# Shaping an antibody against a TusA family protein

A lone tryptophan, the only one in its sequence, sits in a helix of our target, a sulfurtransferase TusA family protein from Buchnera aphidicola. The binder is an antibody Fv, made of heavy and light variable domains. Every structure here is computed, and every effect on binding is a prediction rather than a measurement.

Target: MSLKIINLTNFNCPNTIIEFRKKIKNINCYDKILILSNDISTKWDIPLFCNHMNYKLIFNNFKKKPYQFLIQKFE

Starting Fv: VH: EVQLQQSGAELVKPGSSVKISCKTSGDTSTLSFMNWVKQSHGKSLEWIGNIISDDGATRYNQKFKGKATLTVDKSSSTAYIQLNSLTSEDSAVYYCARQLFPSGSSSYTQKLYWGQGTTLTVSS VL: DIVMTQSPASLSASVGDTVTITCRASEFIYSYLTWYQQKQGGSPQLLVYAASRLADAVPSRFSGSGSGTQFSLKINRLQPEDFGTYYCQHTYTAPVAFGGGTKLEIK

Predicted starting complex, target first:
């Protein structure tokens, strides 16, 4: 059980989703990952990715930057 | 404009395998999920799984693990579903559906394109 | 797994009517709800996404609403081309799942 933080706040559309995907490749099953982003496109891209891949979107927060996504890899 | 063209209808015997193709024309470079969906006669739609266009990462509905294998050939812009150990329960129309990532569009709107469907009949 | 329950299963209506189709999720799915239209002999087509956003080229007489677990698709001033089957789908967590469909027939 580990929490990993992936900071994407230095990236802009369209590179943010590309960097997100690169940085999660080595995540172990059941790891929780906190994603930080200033890129509004991640509001749509990260949930879409999680909903179609082996990740659960535990919570998100768009109230102010940085945007936050807590996700968990599962089988 | 984006168009998806699926391979033609298949009539096969139980126990065999089949591979259905889905070729994208138009915008082939935008990052996307290719989804596969089954529609049995008189029944609703079932999601089989999806595959990402650039690296081939997959996600399967647990119901279809072992039954279906999804692949993509990026050079030909063609996605495939292989169905194994066919039974009469596999008889259905199979659709591909291409979901573009919103970041590939300046408007951040969802774009989803469907193939025409491929009818699979498994008959002894 | 999240189950989508769609009602009614079938509906008869006349051109010009206003109809409403509902969809209920077994778990909270926020606004990750999509509506599709499938005409006889055709593929499903995207109608509404994110519960209330119309897909490209969809007439404004279609509208989606709802969040959480309760969702509706409303069709105003029903046209001949609107008859067919409508499906909802949650896109919140895998496996994504469809409702059982609502067949909209001419009266």
């Amino acid at each position: 059980m580990s929490l990993k933080i992936i900071n994407l706040t230095n990236f802009n559309c369209p590179n943010t989703i590309i960097e997100f995907r690169k940085k999660i490749k080595n995540i172990n099953c059941y790891d929780k990952i906190l994603i930080l982003s200033n890129d509004i496109s991640t509001k749509w891209d990260i949930p879409l990715f999680c909903n179609h891949m082996n990740y659960k979107l535990i919570f998100n927060n768009f109230k102010k930057k940085p945007y936050q996504f807590l996700i968990q890899k599962f089988e | 404009e984006v168009q998806l063209q699926q391979s033609g209808a298949e009539l096969v015997k139980p126990g065999s395998s089949v591979k259905i193709s889905c070729k994208t024309s138009g915008d082939t470079s935008t990052l996307s999920f290719m989804n596969w969906v089954k529609q049995s006669h008189g029944k609703s739609l079932e999601w089989i799984g999806n595959i990402i266009s650039d690296d081939g990462a997959t996600r399967y509905n647990q119901k279809f693990k072992g039954k279906a294998t999804l692949t993509v050939d990026k050079s030909s812009s063609t996605a495939y579903i292989q169905l194994n150990s066919l039974t009469s329960e596999d008889s259905a129309v199979y659709y591909c559906a291409r979901q573009l990532f919103p970041s590939g569009s300046s408007s951040y709107t969802q774009k989803l394109y469907w193939g025409q469907g491929t009818t699979l009949t498994v008959s002894s | 797994d999240i189950v989508m329950t769609q009602s009614p299963a079938s509906l008869s209506a006349s051109v010009g009517d206003t109809v409403t189709i509902t969809c209920r999720a077994s778990e909270f799915i926020y606004s990750y709800l999509t509506w599709y239209q499938q005409k006889q002999g055709g593929s499903p087509q995207l109608l509404v996404y994110a519960a209330s956003r119309l897909a490209d080229a969809v007439p404004s007489r279609f509208s989606g609403s709802g969040s959480g677990t309760q969702f509706s698709l409303k069709i105003n001033r029903l046209q001949p081309e609107d008859f067919g089957t409508y499906y909802c789908q949650h896109t919140y967590t895998a496996p994504v799942a469809f409702g059982g469909g609502t067949k909209l027939e001419i009266k």

Binder residues carry H: or L: for their chain and are numbered sequentially along it, not by an antibody scheme. Target residues have no prefix. Each mutant is built on the incumbent, the best design so far, and compared with it. The first incumbent is the starting Fv, which the model cannot place on the target with confidence.

## 1. H:Asp54→Trp

H:Asp54→Trp is a poorer predicted binder than the starting Fv. The swap trades a small, negatively charged side chain in CDR-H2 for a bulky aromatic one. Neither design has a reliable pose, so contacts cannot explain the difference, and the aspartate stays.

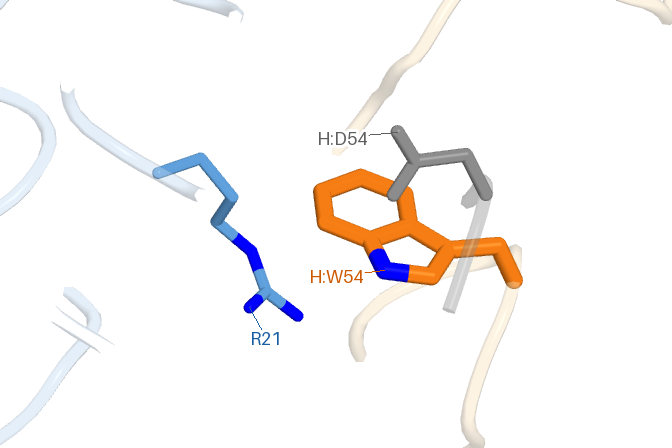
H:Asp54→Trp with the target's Arg21; in the close-ups, the old side chain is gray, the new one orange and target residues blue. Throughout, dashed lines are the polar contacts of just the one model drawn; some don't hold up in repeat predictions, and the text doesn't count them.

## 2. H:Asn50→Thr

With H:Asn50→Thr, the Fv is more likely to bind, by the model. A credible pose appears, with this CDR-H2 threonine resting against His52. Its methyl group may suit the histidine ring, but with no trustworthy earlier pose we cannot say what the asparagine was doing. This mutant becomes the incumbent.

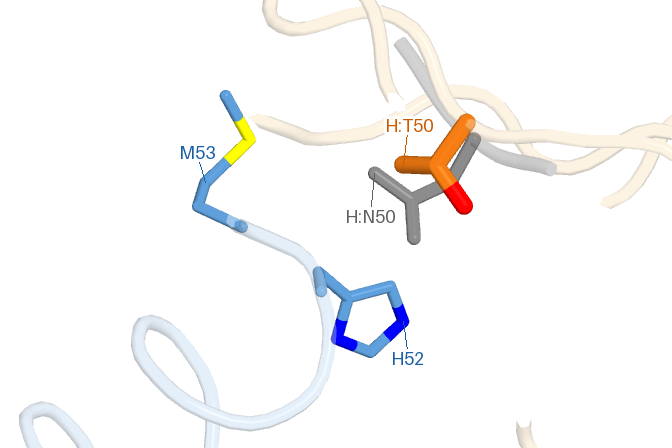
H:Asn50→Thr with the target's His52 and Met53.

## 3. H:Phe33→Ile / L:Tyr92→Thr

The pair H:Phe33→Ile / L:Tyr92→Thr comes out behind in the prediction. In CDR-H1, the phenylalanine lies against Phe49, His52 and Met53, whereas isoleucine reaches only His52. In CDR-L3, the tyrosine grazes Asn51 and Leu57, and the threonine makes a backbone-to-backbone hydrogen bond with Asn51. Elsewhere, H:Asp54 loses touch with Arg21. Reduced coverage of a hydrophobic patch is a plausible cost, though the two swaps cannot be judged separately.

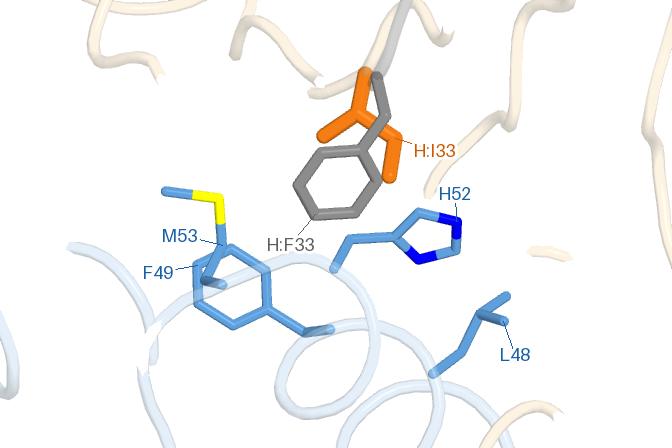
H:Phe33→Ile with the target's Leu48, Phe49, His52 and Met53.

## 4. H:Gln99→Leu

H:Gln99→Leu leaves predicted binding about where it was. The CDR-H3 glutamine already leans on Leu48; leucine keeps that contact and adds His52. A greasier side chain with an extra partner need not be an improvement, and the incumbent keeps its glutamine.

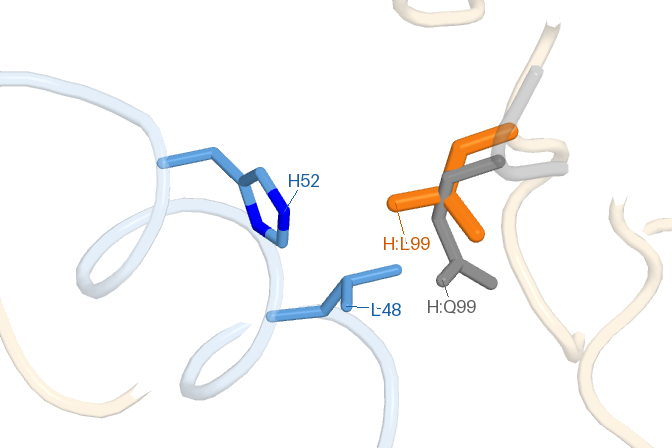
H:Gln99→Leu with the target's Leu48 and His52.

## 5. H:Phe33→Gln / H:Ala57→Trp

H:Phe33→Gln / H:Ala57→Trp is far less likely to bind, by the model, and no dependable pose remains. The first swap puts a polar amide where a ring met Phe49, His52 and Met53. The second puts a large indole in CDR-H2, where alanine just brushed Arg21 and Met53. Lost hydrophobic contact, crowding or both could be responsible.

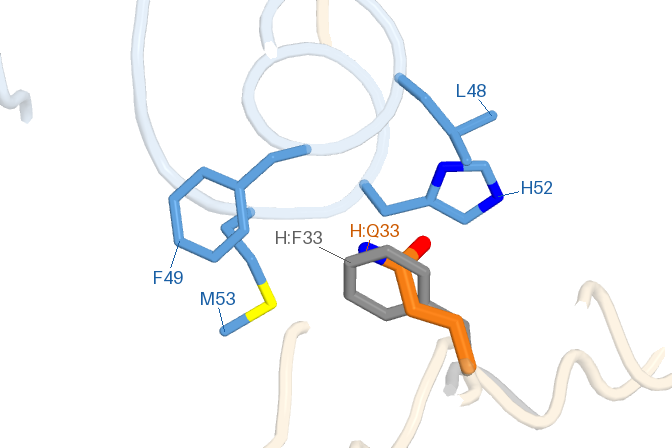
H:Phe33→Gln, laid onto the earlier design's pose, with the target's Leu48, Phe49, His52 and Met53.

## 6. H:Thr50→Lys

H:Thr50→Lys is predicted to destabilize the complex severely. Threonine fits against His52, but with lysine the model no longer settles on a pose. A long, charged side chain probably finds neither room nor a compensating charge here.

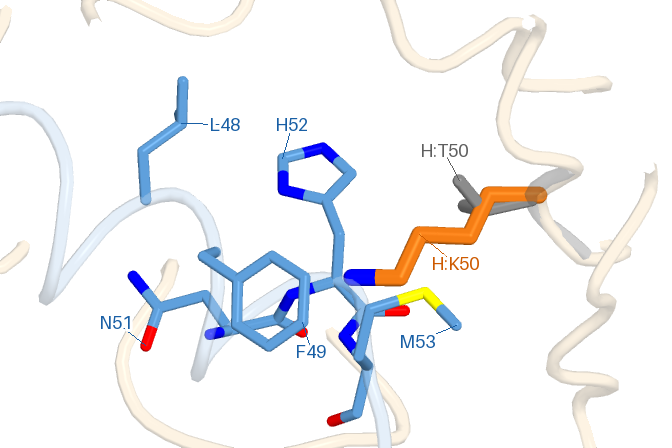
H:Thr50→Lys, laid onto the earlier design's pose, with target residues including Leu48, His52 and Met53.

## 7. H:Ser103→Ile

The model makes H:Ser103→Ile a much poorer predicted binder. This CDR-H3 serine hydrogen-bonds to Asp45 through both its backbone and its side chain, and the mutant has no convincing pose. Isoleucine lacks the hydroxyl and brings branched, nonpolar bulk toward a carboxylate, which likely spoils a close polar fit.

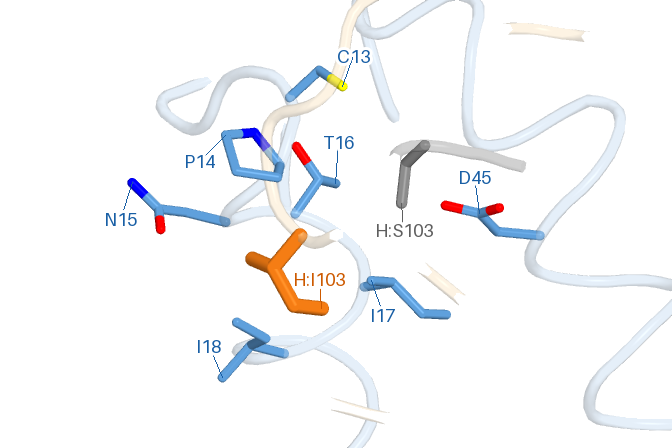
H:Ser103→Ile, laid onto the earlier design's pose, with the target's Asp45 and the stretch from Cys13 to Ile18.

## 8. L:Tyr30→Phe

L:Tyr30→Phe comes out level in the prediction. Neither ring at this CDR-L1 position holds a steady contact with the target, so the hydroxyl appears dispensable. Nearby, L:Tyr32 loses its hydrogen bond to Asn60 without an evident penalty. The incumbent stands.

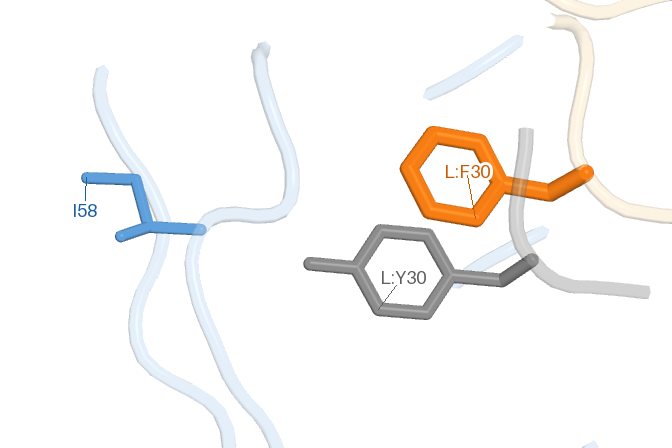
L:Tyr30→Phe with the target's Ile58.

## 9. L:Arg53→Tyr

Predicted binding is essentially unchanged by L:Arg53→Tyr. Both side chains lie against Trp44 from CDR-L2, while the contact between H:Thr50 and His52 drops out in the mutant. A guanidinium group and a phenol ring each offer a flat face to an indole, which may make them interchangeable here. The arginine stays.

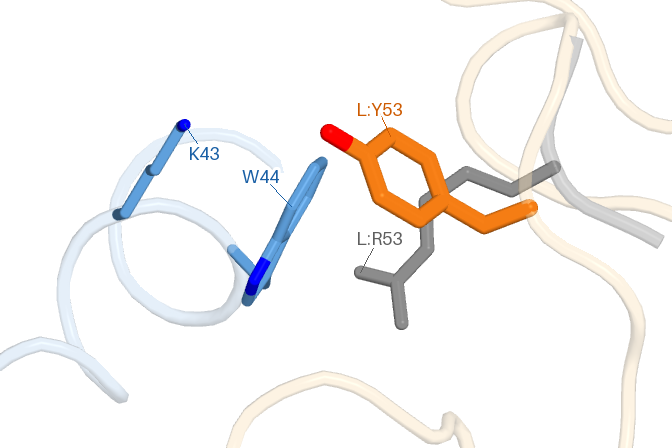
L:Arg53→Tyr with the target's Lys43 and Trp44.

## 10. L:Thr91→Phe

L:Thr91→Phe is predicted to bind more tightly. The CDR-L3 threonine offers a backbone hydrogen bond to Asn51. Phenylalanine preserves it and also sets its ring against Trp44, Leu48 and His52. The surroundings adjust: H:Gln110 and the framework residue L:Tyr49 meet Trp44, while L:Arg53 leaves it and H:Thr50 leaves His52.

The likely lesson is that a ring can cover nonpolar helix surface that threonine cannot reach, without giving up the backbone bond. This mutant is the new incumbent.

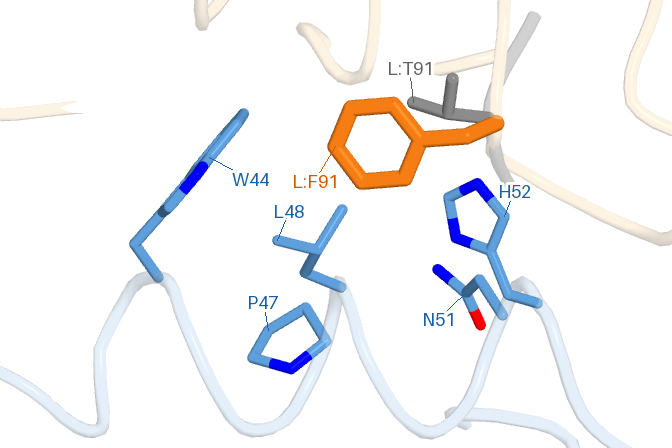
L:Thr91→Phe with the target's Trp44, Pro47, Leu48, Asn51 and His52.

## 11. H:Ile52→Trp

H:Ile52→Trp is predicted to bind more weakly. In CDR-H2, tryptophan touches the same residues as isoleucine: Arg21, Phe49 and Met53. Its neighbors bear the losses, as H:Leu31 parts from Ile17 and Arg21, and H:Asp54 gives up its salt bridge with Arg21. The larger ring seems to push them away, a cost that new contacts at His52 and Trp44 do not repay.

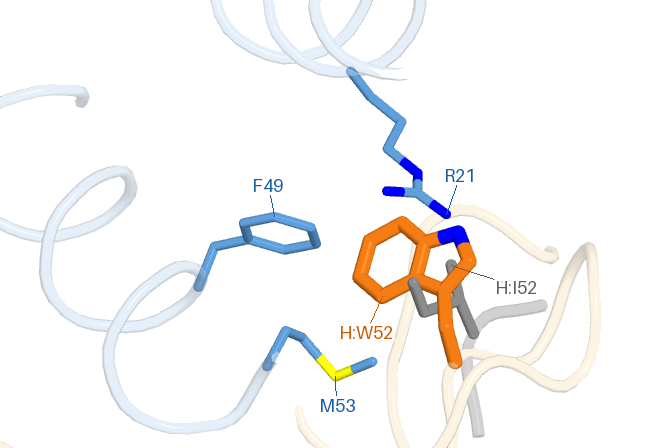
H:Ile52→Trp with the target's Arg21, Phe49 and Met53.

## 12. L:Val96→Pro

L:Val96→Pro falls far behind in the prediction. Valine in CDR-L3 sits against His52, whereas proline only skims Asn51. H:Leu31 also loses Ile17 and Arg21, although other heavy-chain residues gain contacts at His52 and Met53. Proline restricts the backbone and removes its amide hydrogen, so it may reshape the loop and disturb how the two chains meet the target.

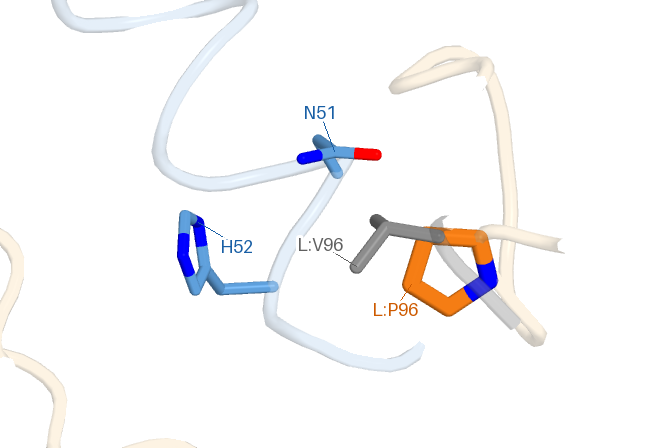
L:Val96→Pro with the target's Asn51 and His52.

## 13. H:Phe33→Trp / H:Ile52→Thr

Together, H:Phe33→Trp / H:Ile52→Thr make a poorer predicted binder, and one that docks differently. H:Phe33 lay against Phe49 and His52; the tryptophan instead meets Trp44, Pro47 and Leu48. H:Ile52 touched Arg21, Phe49 and Met53; the threonine finds Trp44. The original pair probably helps locate the heavy chain around Phe49, but we cannot tell which swap moves it.

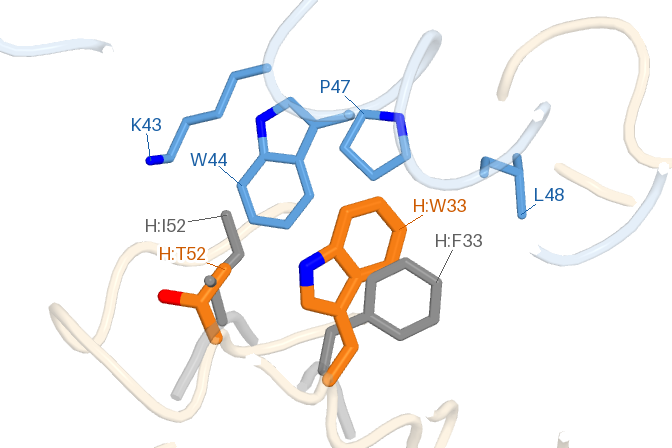
H:Phe33→Trp / H:Ile52→Thr, with the old binder laid onto the new pose, beside the target's Lys43, Trp44, Pro47 and Leu48.

## 14. H:Ser103→Gly / L:Tyr32→Glu

H:Ser103→Gly / L:Tyr32→Glu is less likely to bind, by the model. The serine's hydrogen bonds to Asp45 disappear, as do the CDR-L1 tyrosine's contact with Pro47 and hydrogen bond to Asn60. Neither replacement engages the target steadily. The pose shifts, and H:Ile52 comes away from Phe49 and Met53. With both sets of interactions removed at once, the blame cannot be divided.

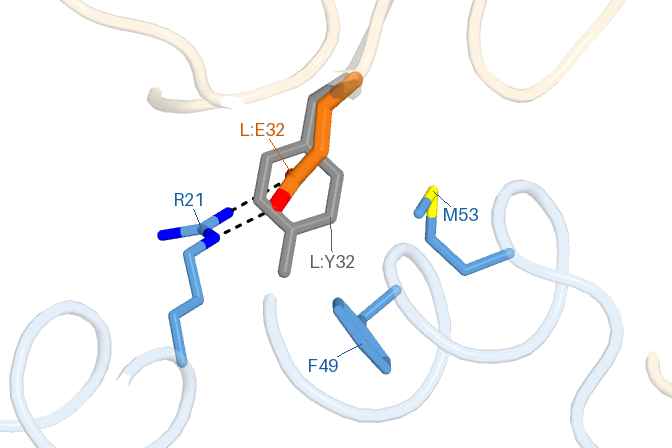
L:Tyr32→Glu, with the old binder laid onto the new pose, and the target's Arg21, Phe49 and Met53.

## 15. H:Ser103→Asn

On its own, H:Ser103→Asn is predicted to destabilize the complex. Asparagine can donate hydrogen bonds, yet it makes none to Asp45 and has only glancing contact with Cys13 and Pro14. Its neighbor H:Pro102 loses its hold on those same two residues. Taken with the isoleucine and glycine mutants, this suggests that the position needs a donor of serine's short reach; polarity alone is not enough.

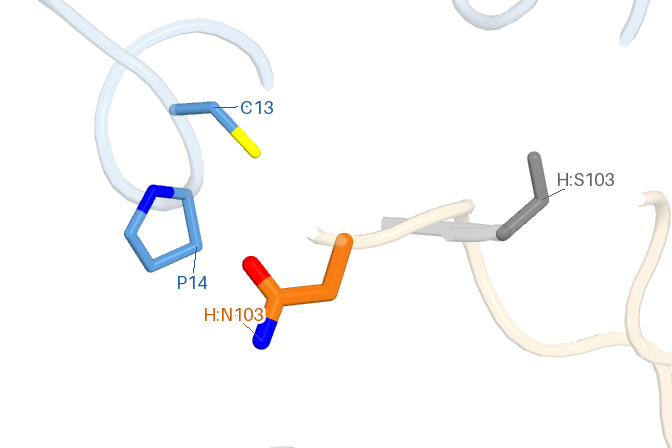
H:Ser103→Asn, with the old binder laid onto the new pose, beside the target's Cys13 and Pro14.

## 16. L:Tyr32→Val

L:Tyr32→Val is predicted to bind much more weakly. Tyrosine spans Pro47 and Asn60, while valine, in a shifted pose, makes only a faint contact with Met53. H:Arg59 also loses its hydrogen bond to the Met53 backbone. Since losing just the Asn60 bond was tolerated in mutant 8, the ring against Pro47 is probably the greater loss, and neither valine nor glutamate supplies one.

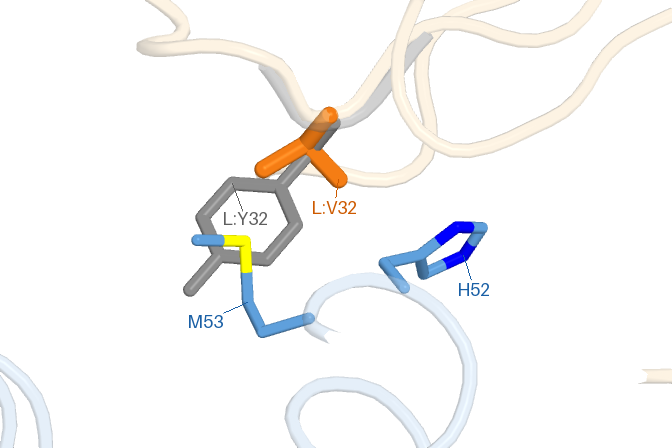
L:Tyr32→Val, with the old binder laid onto the new pose, beside the target's His52 and Met53.

## 17. H:Leu31→Phe / H:Thr58→Phe

H:Leu31→Phe / H:Thr58→Phe is neither a better nor a poorer predicted binder. In CDR-H1, the new ring keeps leucine's contacts with Ile17 and Arg21 and adds Phe49. In CDR-H2, position 58 stays at the fringe of Met53 and Asn54. Meanwhile, H:Asp54 loses a salt bridge with Lys25, H:Phe101 leaves Ile17 and L:Phe91 leaves His52. Gains and losses may cancel, and neither swap is kept.

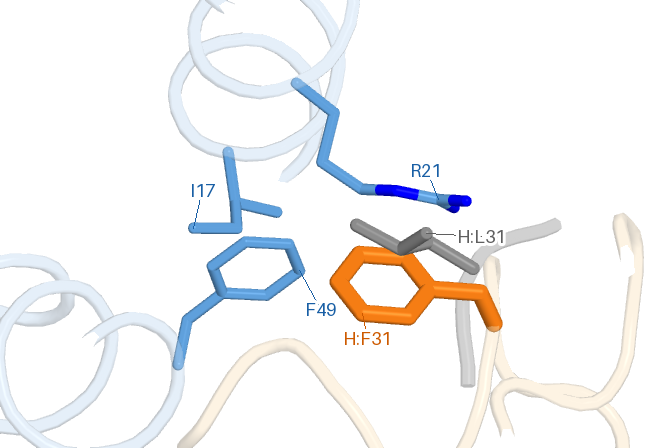
H:Leu31→Phe with the target's Ile17, Arg21 and Phe49.

## 18. H:Thr50→Asn / L:Ala50→Pro

H:Thr50→Asn / L:Ala50→Pro comes out ahead in the prediction. The threonine had been resting on Met53; the restored asparagine hydrogen-bonds to the backbone of His52. In CDR-L2, proline lies against Trp44 as alanine did, perhaps offering a broader, stiffer surface. H:Asn35 gains a hydrogen bond to His52, H:Leu31 reaches Phe49 and H:Phe33 reaches Met53, while H:Ile52 loses Met53 and H:Gln110 loses Trp44.

Neither swap is tested alone on this incumbent, so they share the credit and both are kept. Threonine was preferred to asparagine in mutant 2, so either the preference depends on the rest of the Fv or the proline outweighs a cost.

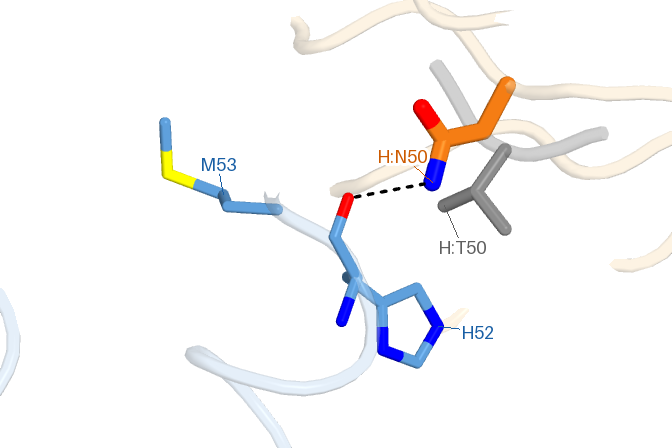
H:Thr50→Asn with the target's His52 and Met53.

## The resulting design

Mutant 18 is the best overall. It is a far better predicted binder than the starting Fv, although the model is only moderately confident of its interface. With H:Asn50 restored, it differs from the start only by L:Ala50→Pro / L:Thr91→Phe.

Final Fv: VH: EVQLQQSGAELVKPGSSVKISCKTSGDTSTLSFMNWVKQSHGKSLEWIGNIISDDGATRYNQKFKGKATLTVDKSSSTAYIQLNSLTSEDSAVYYCARQLFPSGSSSYTQKLYWGQGTTLTVSS VL: DIVMTQSPASLSASVGDTVTITCRASEFIYSYLTWYQQKQGGSPQLLVYPASRLADAVPSRFSGSGSGTQFSLKINRLQPEDFGTYYCQHFYTAPVAFGGGTKLEIK

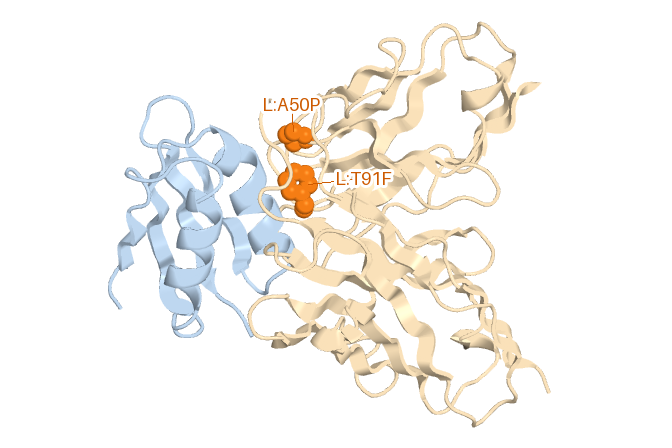
The whole final complex, with the target pale blue, the binder pale orange and side chains that differ from the start as orange spheres.

## What this target wants

The predictions favor aromatic and nonpolar coverage of the helical surface from Trp44 to Met53. The clearest gain is the ring of L:Phe91, which ends up against Pro47, Leu48 and Asn51. L:Tyr32 appears to need its ring at Pro47, and L:Tyr49, L:Pro50 and L:Arg53 gather around Trp44. On the heavy chain, H:Phe33 covers Phe49, His52 and Met53, and H:Phe101 covers Ile17, Leu48 and Phe49. Every mutant replacing H:Phe33 falls behind in the prediction, though always alongside another swap.

Among polar contacts, the predictions favor a small hydroxyl at H:103 for Asp45 and a compact, uncharged residue at H:50 near His52. The final model also pairs H:Asp54 with Arg21 and Lys25, and H:Asp55 with Arg21. Medium-sized aliphatic side chains suit H:52 and L:96.

They disfavor lysine at H:50, tryptophan at H:52 or H:54, proline at L:96, and the tested replacements for H:Ser103 and L:Tyr32. Added bulk is predicted to help where it covers unoccupied surface and preserves the surrounding interactions, so judge each swap by what its neighbors lose as well as by what it gains.